A patch of helical surface where leucines and alanines sit among glutamates, a lysine and an arginine asks two things of a binder. It has to cover the greasy side chains, and it has to do so without stranding the charged ones away from water or a partner. That was the problem facing a nanobody modelled against a carrier domain-containing protein from Streptomyces. All structures and binding effects described here were computed, not observed.

The target sequence: MEYLGATVEELRELPPHEFRKAVEALVAQEFRTALYMTEDEELPLDVGFFDLGLTSLRLSDIKQVLETRLQQEIDIAVLFRRPTVGQLIDYLSGE

The starting nanobody: DVQLQASGGGSVQAGGSLRLSCVASQNLSTFMLLGWYRQVPGSQRERVALILLSFISYAGSVEGRFTISRDNAKNSIYLQMNNLKPEDSAVYYCRAAGSGDYWGQGTQVTVSS

Predicted starting complex, target first:
Amino acid sequence: MEYLGATVEELRELPPHEFRKAVEALVAQEFRTALYMTEDEELPLDVGFFDLGLTSLRLSDIKQVLETRLQQEIDIAVLFRRPTVGQLIDYLSGE
Amino acid sequence: DVQLQASGGGSVQAGGSLRLSCVASQNLSTFMLLGWYRQVPGSQRERVALILLSFISYAGSVEGRFTISRDNAKNSIYLQMNNLKPEDSAVYYCRAAGSGDYWGQGTQVTVSS
């Protein structure tokens, strides 16, 4: 099981726009993995999670991984209110 | 256990260039964060540059002059340092982090005016 540990604390000390880019990289990697995409493929940021082909189980797995890596709980209600990758990034980087 | 071997330091006159290398004992793809840090005696170690997955960040004092890169085929992390200044003099450490947090032994960079 991977985690960043003290590295997450270091990332949170970056200027806000750099922290957002770090969050974008972490989130995009998990969604690309779950969607069997390469790093060269453009990840749709404006498409709903289920319209991308994710199941509720797969989305729950992504949530758990992101919580571990960011050392932050993600309220499941957020995934329903903000159902796109772009909206999730906005939510996670606003902290 | 992961070993990081740093090299490429040395003495150079201001305005010069150096390229630091760091060779890892295992595949770089197993790490999420790769970076270069530096430390002057009596000061805290400071971040110079990092790669987190697809994201790259530089300290403001080196942006535009330094470039971090990686070569996965050689398990190597590089720091290209151009237009060096005396204030860049320090011991430079490479770092690789993922399931663990590993540091190289350091390589001295000395920039004289």

Residues are numbered sequentially along each chain, not by an antibody scheme. At the start, the nanobody's CDR2 loop lay across the target's helices, while its Tyr37 hydrogen-bonded to the target's Glu10 and its Arg95 formed a salt bridge there. A script chose the mutations, always in the nanobody, and each variant was built on and compared with the best so far, the working design.

## Positions 32 and 52

The first variant changed Met32 to Tyr and Leu52 to Tyr. In CDR1, Met32 had rested against the target's Leu4 and Arg69; in CDR2, Leu52 had covered Leu11, Ala22 and Leu26. In the model, the pair appeared to boost binding, and this became the working design.

Tyr32 stayed against Arg69 and added a hydrogen bond to it, though it left Leu4. Tyr52 kept Leu11 and Ala22 but gave up Leu26, and the nanobody's Phe55 slipped off Leu14. The new bond or the broader aromatic surfaces may have outweighed those losses, but neither mutation was tested alone.

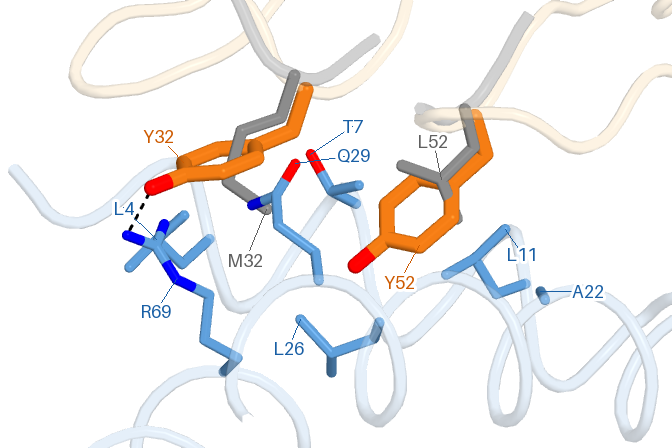
Met32 to Tyr and Leu52 to Tyr near the target's Leu11, Ala22 and Arg69, with old side chains gray, new ones orange and target residues blue. Throughout, dashed lines are the polar contacts of just the one model drawn; the text goes by what most predictions agree on, which may be fewer bonds.

## Positions 28, 32 and 52

Next came Leu28 to Ile, Tyr32 to Met and Tyr52 to Leu. Leu28 had no stable contact, while the tyrosines held the target's Arg69, Leu11 and Ala22. Predicted affinity fell steeply, and no reliable binding position emerged. Undoing the earlier gain probably contributed, but the starting design had docked with Met32 and Leu52, so Ile28 may also have disturbed CDR1.

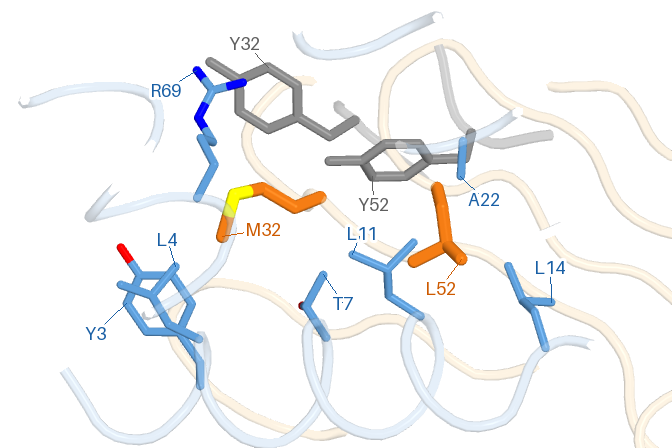
Tyr32 to Met and Tyr52 to Leu beside the target's Leu11, Ala22 and Arg69.

## Position 99

Ser99 to Trp enlarged a CDR3 residue that had only grazed the target's Tyr3. The computed interaction was essentially undisturbed, and Ser stayed. The indole settled against the target's Leu4, but extra contact at this edge apparently counted for little.

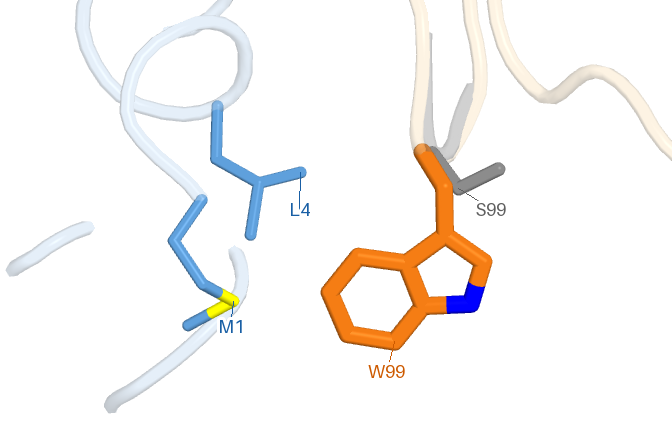
Ser99 to Trp near the target's Met1 and Leu4.

## Positions 55, 58 and 100

This variant combined Phe55 to Val, Tyr58 to Phe and Gly100 to Thr. Phe55 had lain across the target's Glu18, Lys21 and Ala22, while Tyr58 brushed Glu18 and Gly100 brushed Tyr3. With these in place, the target was predicted to be engaged less well than by the working design.

Val55 reached only Lys21, Phe58 made no lasting contact, and the nanobody's Leu53 lost the target's Gln29. Thr100 did settle on Tyr3. The likeliest cost was trading a broad ring for a short branch at 55.

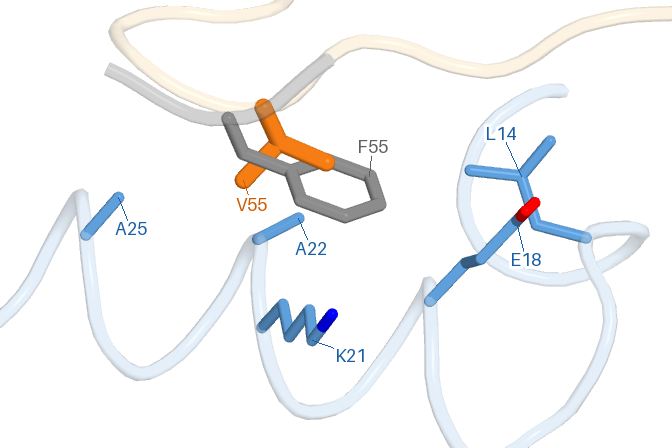
Phe55 to Val opposite the target's Glu18, Lys21 and Ala22.

## Position 33

Leu33 to Thr shortened a CDR1 side chain that had leaned on the target's Thr7. The mutation appeared neutral in the calculations and was not kept. Thr33 only skimmed Thr7, suggesting that leucine's snugger contact had contributed little.

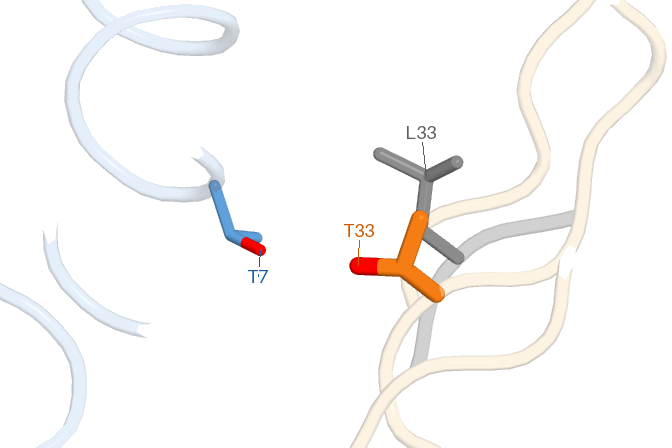
Leu33 to Thr next to the target's Thr7.

## Positions 33 and 99

Leu33 to Arg came with Ser99 to Thr, at the residues facing the target's Thr7 and Tyr3 respectively. Affinity was expected to drop sharply, and the nanobody could no longer be placed with confidence. Since 99 had tolerated tryptophan, suspicion fell on the long, charged arginine, which may not have fitted where Leu and Thr did.

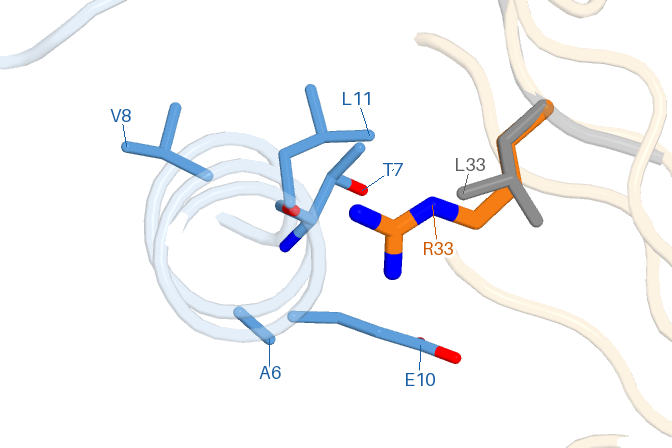
Leu33 to Arg, overlaid on the working design's pose, near the target's Thr7, Glu10 and Leu11.

## Positions 50, 100 and 101

The mutations here were Leu50 to Ser, Gly100 to Tyr and Asp101 to Glu. Leu50 had lightly touched the target's Glu10, Gly100 had grazed Tyr3, and Asp101 had sat against that same ring. The modelled interaction was badly undermined, leaving no dependable complex. These modest contacts did not explain so large a loss; altered loop shapes were one possibility.

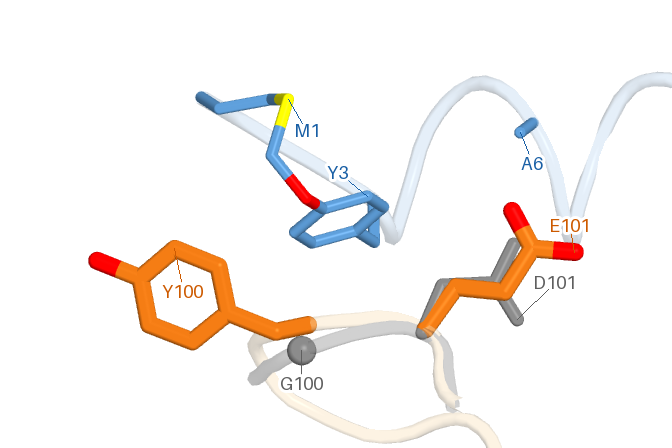
Gly100 to Tyr and Asp101 to Glu, overlaid on the working design's pose, by the target's Met1, Tyr3 and Ala6.

## Positions 53, 95 and 98

Leu53 to Met, Arg95 to Phe and Gly98 to Tyr arrived together. Leu53 had covered the target's Ala25, Leu26 and Gln29, Arg95 had paired with Glu10, and Gly98 had skimmed Tyr3 and Leu4. Predicted engagement was far poorer than in the working design, with no trustworthy docking. Phenylalanine cannot form a salt bridge, so depriving Glu10 of its counter-charge was a plausible cause, though not an isolated one.

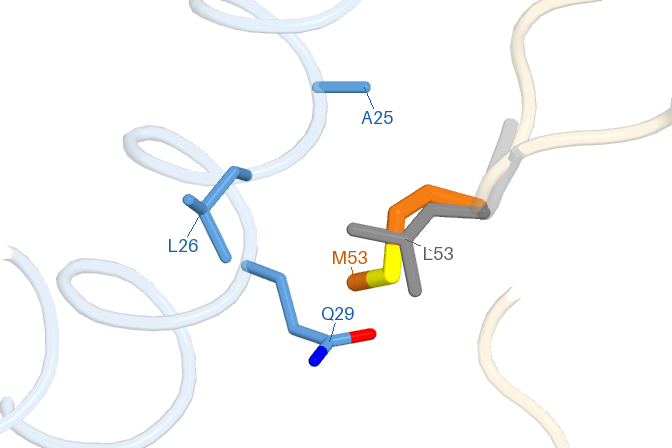
Leu53 to Met, overlaid on the working design's pose, against the target's Ala25, Leu26 and Gln29.

## Position 55

Phe55 to His swapped the ring lying over the target's Glu18, Lys21 and Ala22 for a smaller, more polar one. By the model's account, this alone severely compromised binding, and the nanobody's placement became uncertain. The patch probably needed a broad nonpolar face against the alanine and the carbon stems of its charged neighbours, which neither His nor Val supplied.

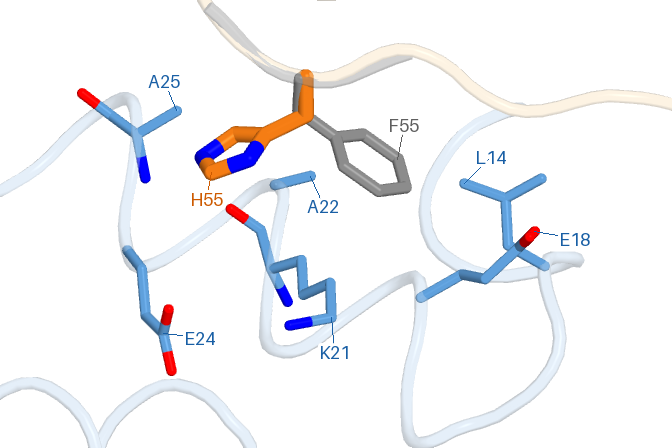
Phe55 to His, overlaid on the working design's pose, among the target's Leu14, Glu18, Lys21 and Ala22.

## Positions 32, 52 and 100

This variant carried Tyr32 to Phe, Tyr52 to Leu and Gly100 to Asn. Tyr32 had hydrogen-bonded to the target's Arg69, Tyr52 had covered Leu11 and Ala22, and Gly100 had just reached Tyr3. Predicted affinity plunged, and no convincing complex formed. Losing the hydroxyl at 32 and the ring at 52 may both have mattered, but their effects could not be separated from that of Asn100.

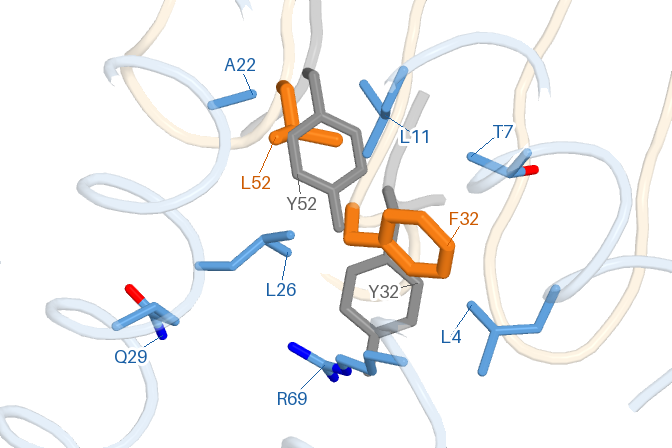
Tyr32 to Phe and Tyr52 to Leu near the target's Leu11, Ala22 and Arg69.

## Positions 53 and 99

Leu53 to Lys was paired with Ser99 to Thr. The leucine had rested on the target's Ala25, Leu26 and Gln29, and the serine had brushed Tyr3. The computed interaction was greatly weakened, with no credible binding position. Burying a charge against Ala25 and Leu26 would be costly, although Thr99, never tried alone, could not be cleared.

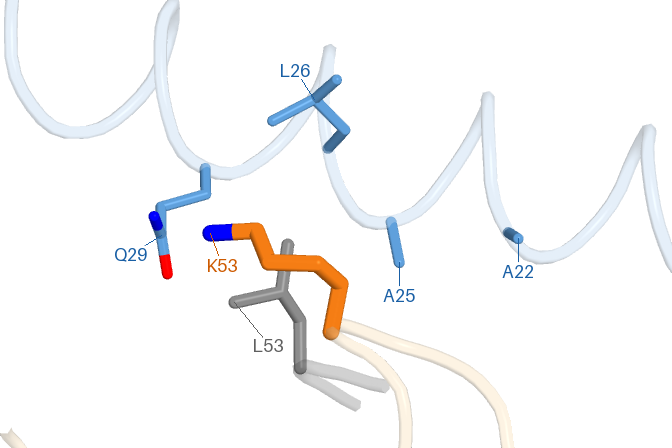
Leu53 to Lys, overlaid on the working design's pose, facing the target's Ala25, Leu26 and Gln29.

## A ring at position 53

Leu53 to Tyr changed only the residue on the target's Ala25, Leu26 and Gln29. With it in place, the target was predicted to be engaged better, and this became the working design.

Tyr53 kept leucine's contacts and added hydrogen bonds to the target's Glu30 and Arg69. The nanobody's Trp103 also came to rest on Tyr3. Tyrosine seemed to match this spot well, with a ring to cover the nonpolar floor and a hydroxyl to reach the charges beyond it.

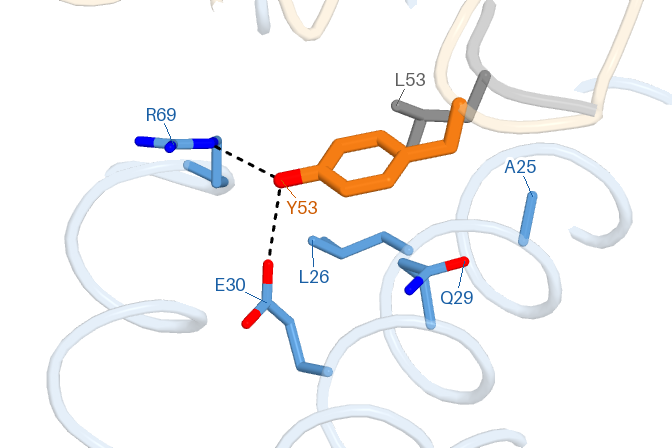
Leu53 to Tyr with the target's Ala25, Leu26, Gln29, Glu30 and Arg69.

## An amide at position 53

Tyr53 to Asn replaced that ring, and its links to the target's Glu30 and Arg69, with a short polar group. In the model, binding suffered greatly. Asn53 touched Ala25 and hydrogen-bonded to Gln29, but reached neither Leu26 nor the charged pair. Elsewhere in the nanobody, Tyr32 gained the target's Leu4 and Trp103 lost Tyr3. Hydrogen bonding was apparently not enough without length and nonpolar bulk.

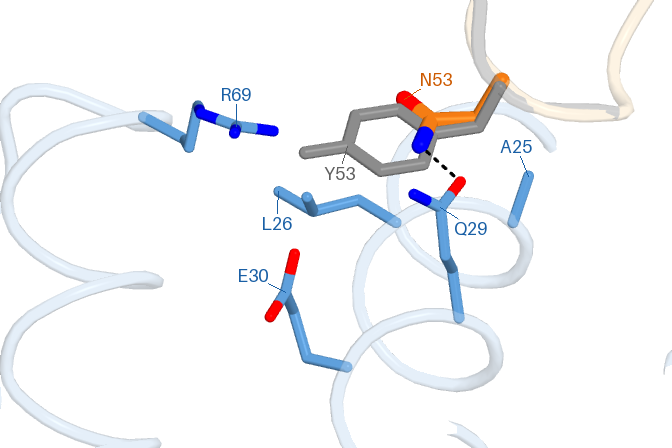
Tyr53 to Asn by the target's Ala25, Gln29, Glu30 and Arg69.

## Position 30

Thr30 to Ile altered a CDR1 residue with no stable hold on the target. Affinity was expected to stay put, and Thr remained. Ile30 found no partner either. The nanobody's Trp103 lost the target's Tyr3 at no evident cost, suggesting that this contact was minor.

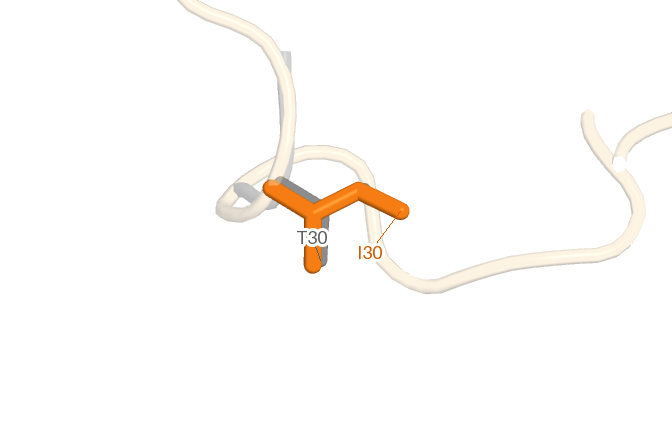
Thr30 to Ile, with no target residue close enough to draw.

## Position 100

Gly100 to Lys added a charge at a CDR3 position that by now made no lasting contact. The predicted interaction was about the same, so Gly stayed. Lys100 also stayed clear of the target, presumably leaving its charge in water.

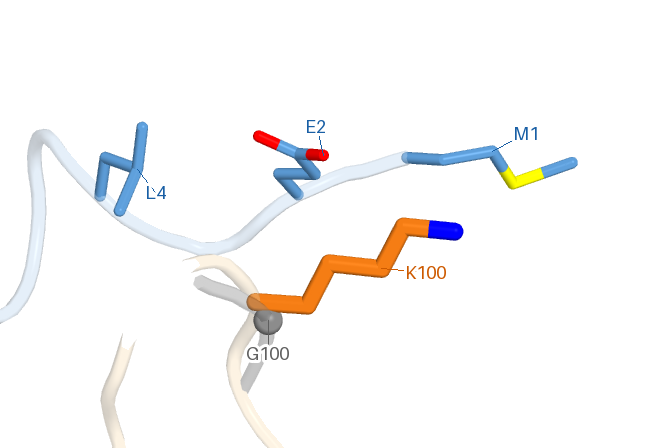
Gly100 to Lys, with the target's Met1, Glu2 and Leu4.

## Positions 33, 52 and 97

Leu33 to Thr returned, alongside Tyr52 to Phe and Ala97 to Leu. Leu33 was by then only grazing the target's Thr7, Tyr52 covered Leu11 and Ala22, and Ala97 had no regular partner. The modelled engagement improved, and all three mutations entered the working design.

Phe52 spanned the target's Thr7, Leu11, Ala22 and Leu26. Thr33 nestled against Thr7, which Leu97 also brushed. Nearby, the nanobody's Tyr53 pressed closer to Glu30 and Phe55 gained Leu11. Shedding a hydroxyl may have let ring 52 seat better in a largely nonpolar hollow. Thr33 alone had been neutral earlier, but the credit here could not be divided.

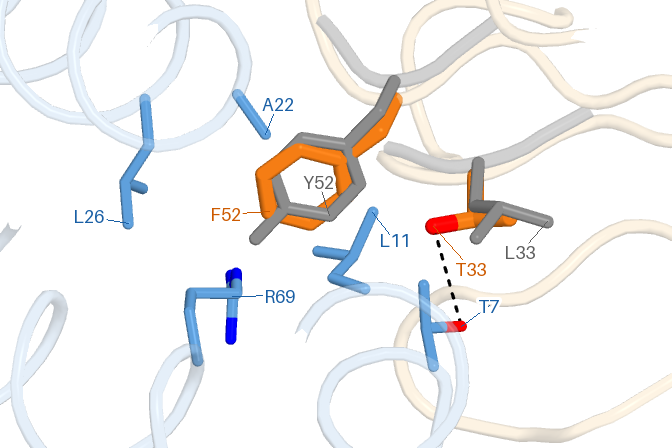
Tyr52 to Phe and Leu33 to Thr among the target's Thr7, Leu11, Ala22 and Leu26.

## Positions 50, 54 and 55

Leu50 to Ser, Ser54 to Gln and Phe55 to Trp all fell in CDR2. Leu50 had skimmed the target's Glu10 and Leu11, and Ser54 had skimmed Ala25, while Phe55 now covered Leu11, Leu14, Glu18, Lys21 and Ala22. The calculations pointed to much weaker binding and gave no reliable placement. Tryptophan may have been too large for phenylalanine's seat, though Ser50 had also featured in an earlier steep loss.

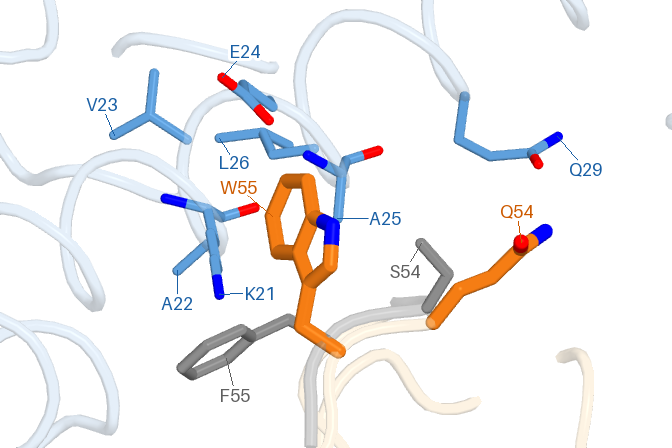
Phe55 to Trp and Ser54 to Gln, overlaid on the working design's pose, near the target's Lys21, Ala22 and Ala25.

## Positions 33, 55 and 95

Thr33 to Arg, Phe55 to Trp and Arg95 to Val were made together. Thr33 had sat on the target's Thr7 and Phe55 on the patch around Ala22, while Arg95 had bound both Glu10 and the backbone of Gly5. Predicted affinity decreased drastically, again without a dependable complex. Crowding at 33 or 55, or the missing salt bridge, could each have been responsible.

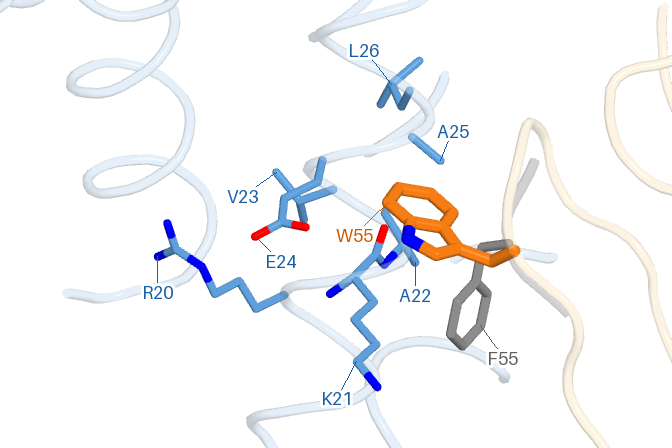
Phe55 to Trp, overlaid on the working design's pose, beside the target's Lys21, Ala22 and Ala25.

## What the target asked of a binder

The best design overall was the one that added Thr33, Phe52 and Leu97 to the earlier Tyr32 and Tyr53. It was predicted to bind far better than the start, with a confidently modelled interface.

Its sequence: DVQLQASGGGSVQAGGSLRLSCVASQNLSTFYTLGWYRQVPGSQRERVALIFYSFISYAGSVEGRFTISRDNAKNSIYLQMNNLKPEDSAVYYCRALGSGDYWGQGTQVTVSS

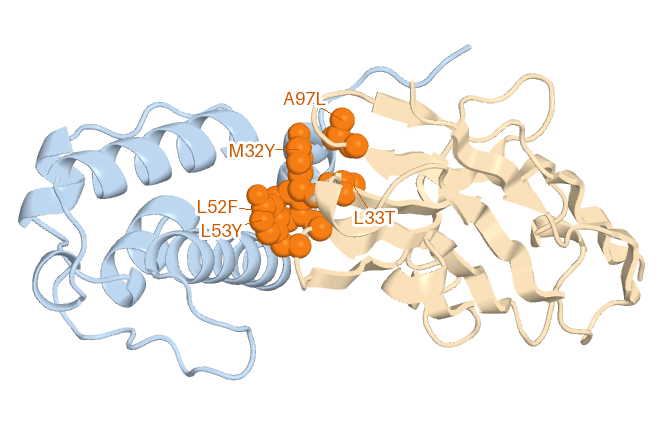
The final complex, with the target pale blue, the nanobody pale orange and side chains that differ from the start as orange spheres.

The predictions favored a cluster of aromatic rings in CDR2, each suited to its surroundings. Phe52 filled the space between the target's Thr7, Leu11, Ala22 and Leu26, and Phe55 covered Leu11, Leu14 and the helix from Glu18 to Ala22. Tyr53 lay on Ala25, Leu26 and Gln29 while hydrogen-bonding to Glu30 and Arg69. In CDR1, Tyr32 rested on Arg69, though without its earlier hydrogen bond, and a compact, uncharged residue at 33 suited Thr7.

Around that core, the models favored keeping partners for the target's acids: the nanobody's Arg95 and Tyr37 for Glu10, and its Ser57 for Glu18. The clearest things to avoid were His at 55 and Asn at 53, each very costly alone in the predictions. Evidence from combined mutations also argued against resizing Phe55, placing a positive charge at 33 or 53, or replacing Arg95 or Leu50. Single mutations at the peripheral positions 30, 99 and 100 made little predicted difference.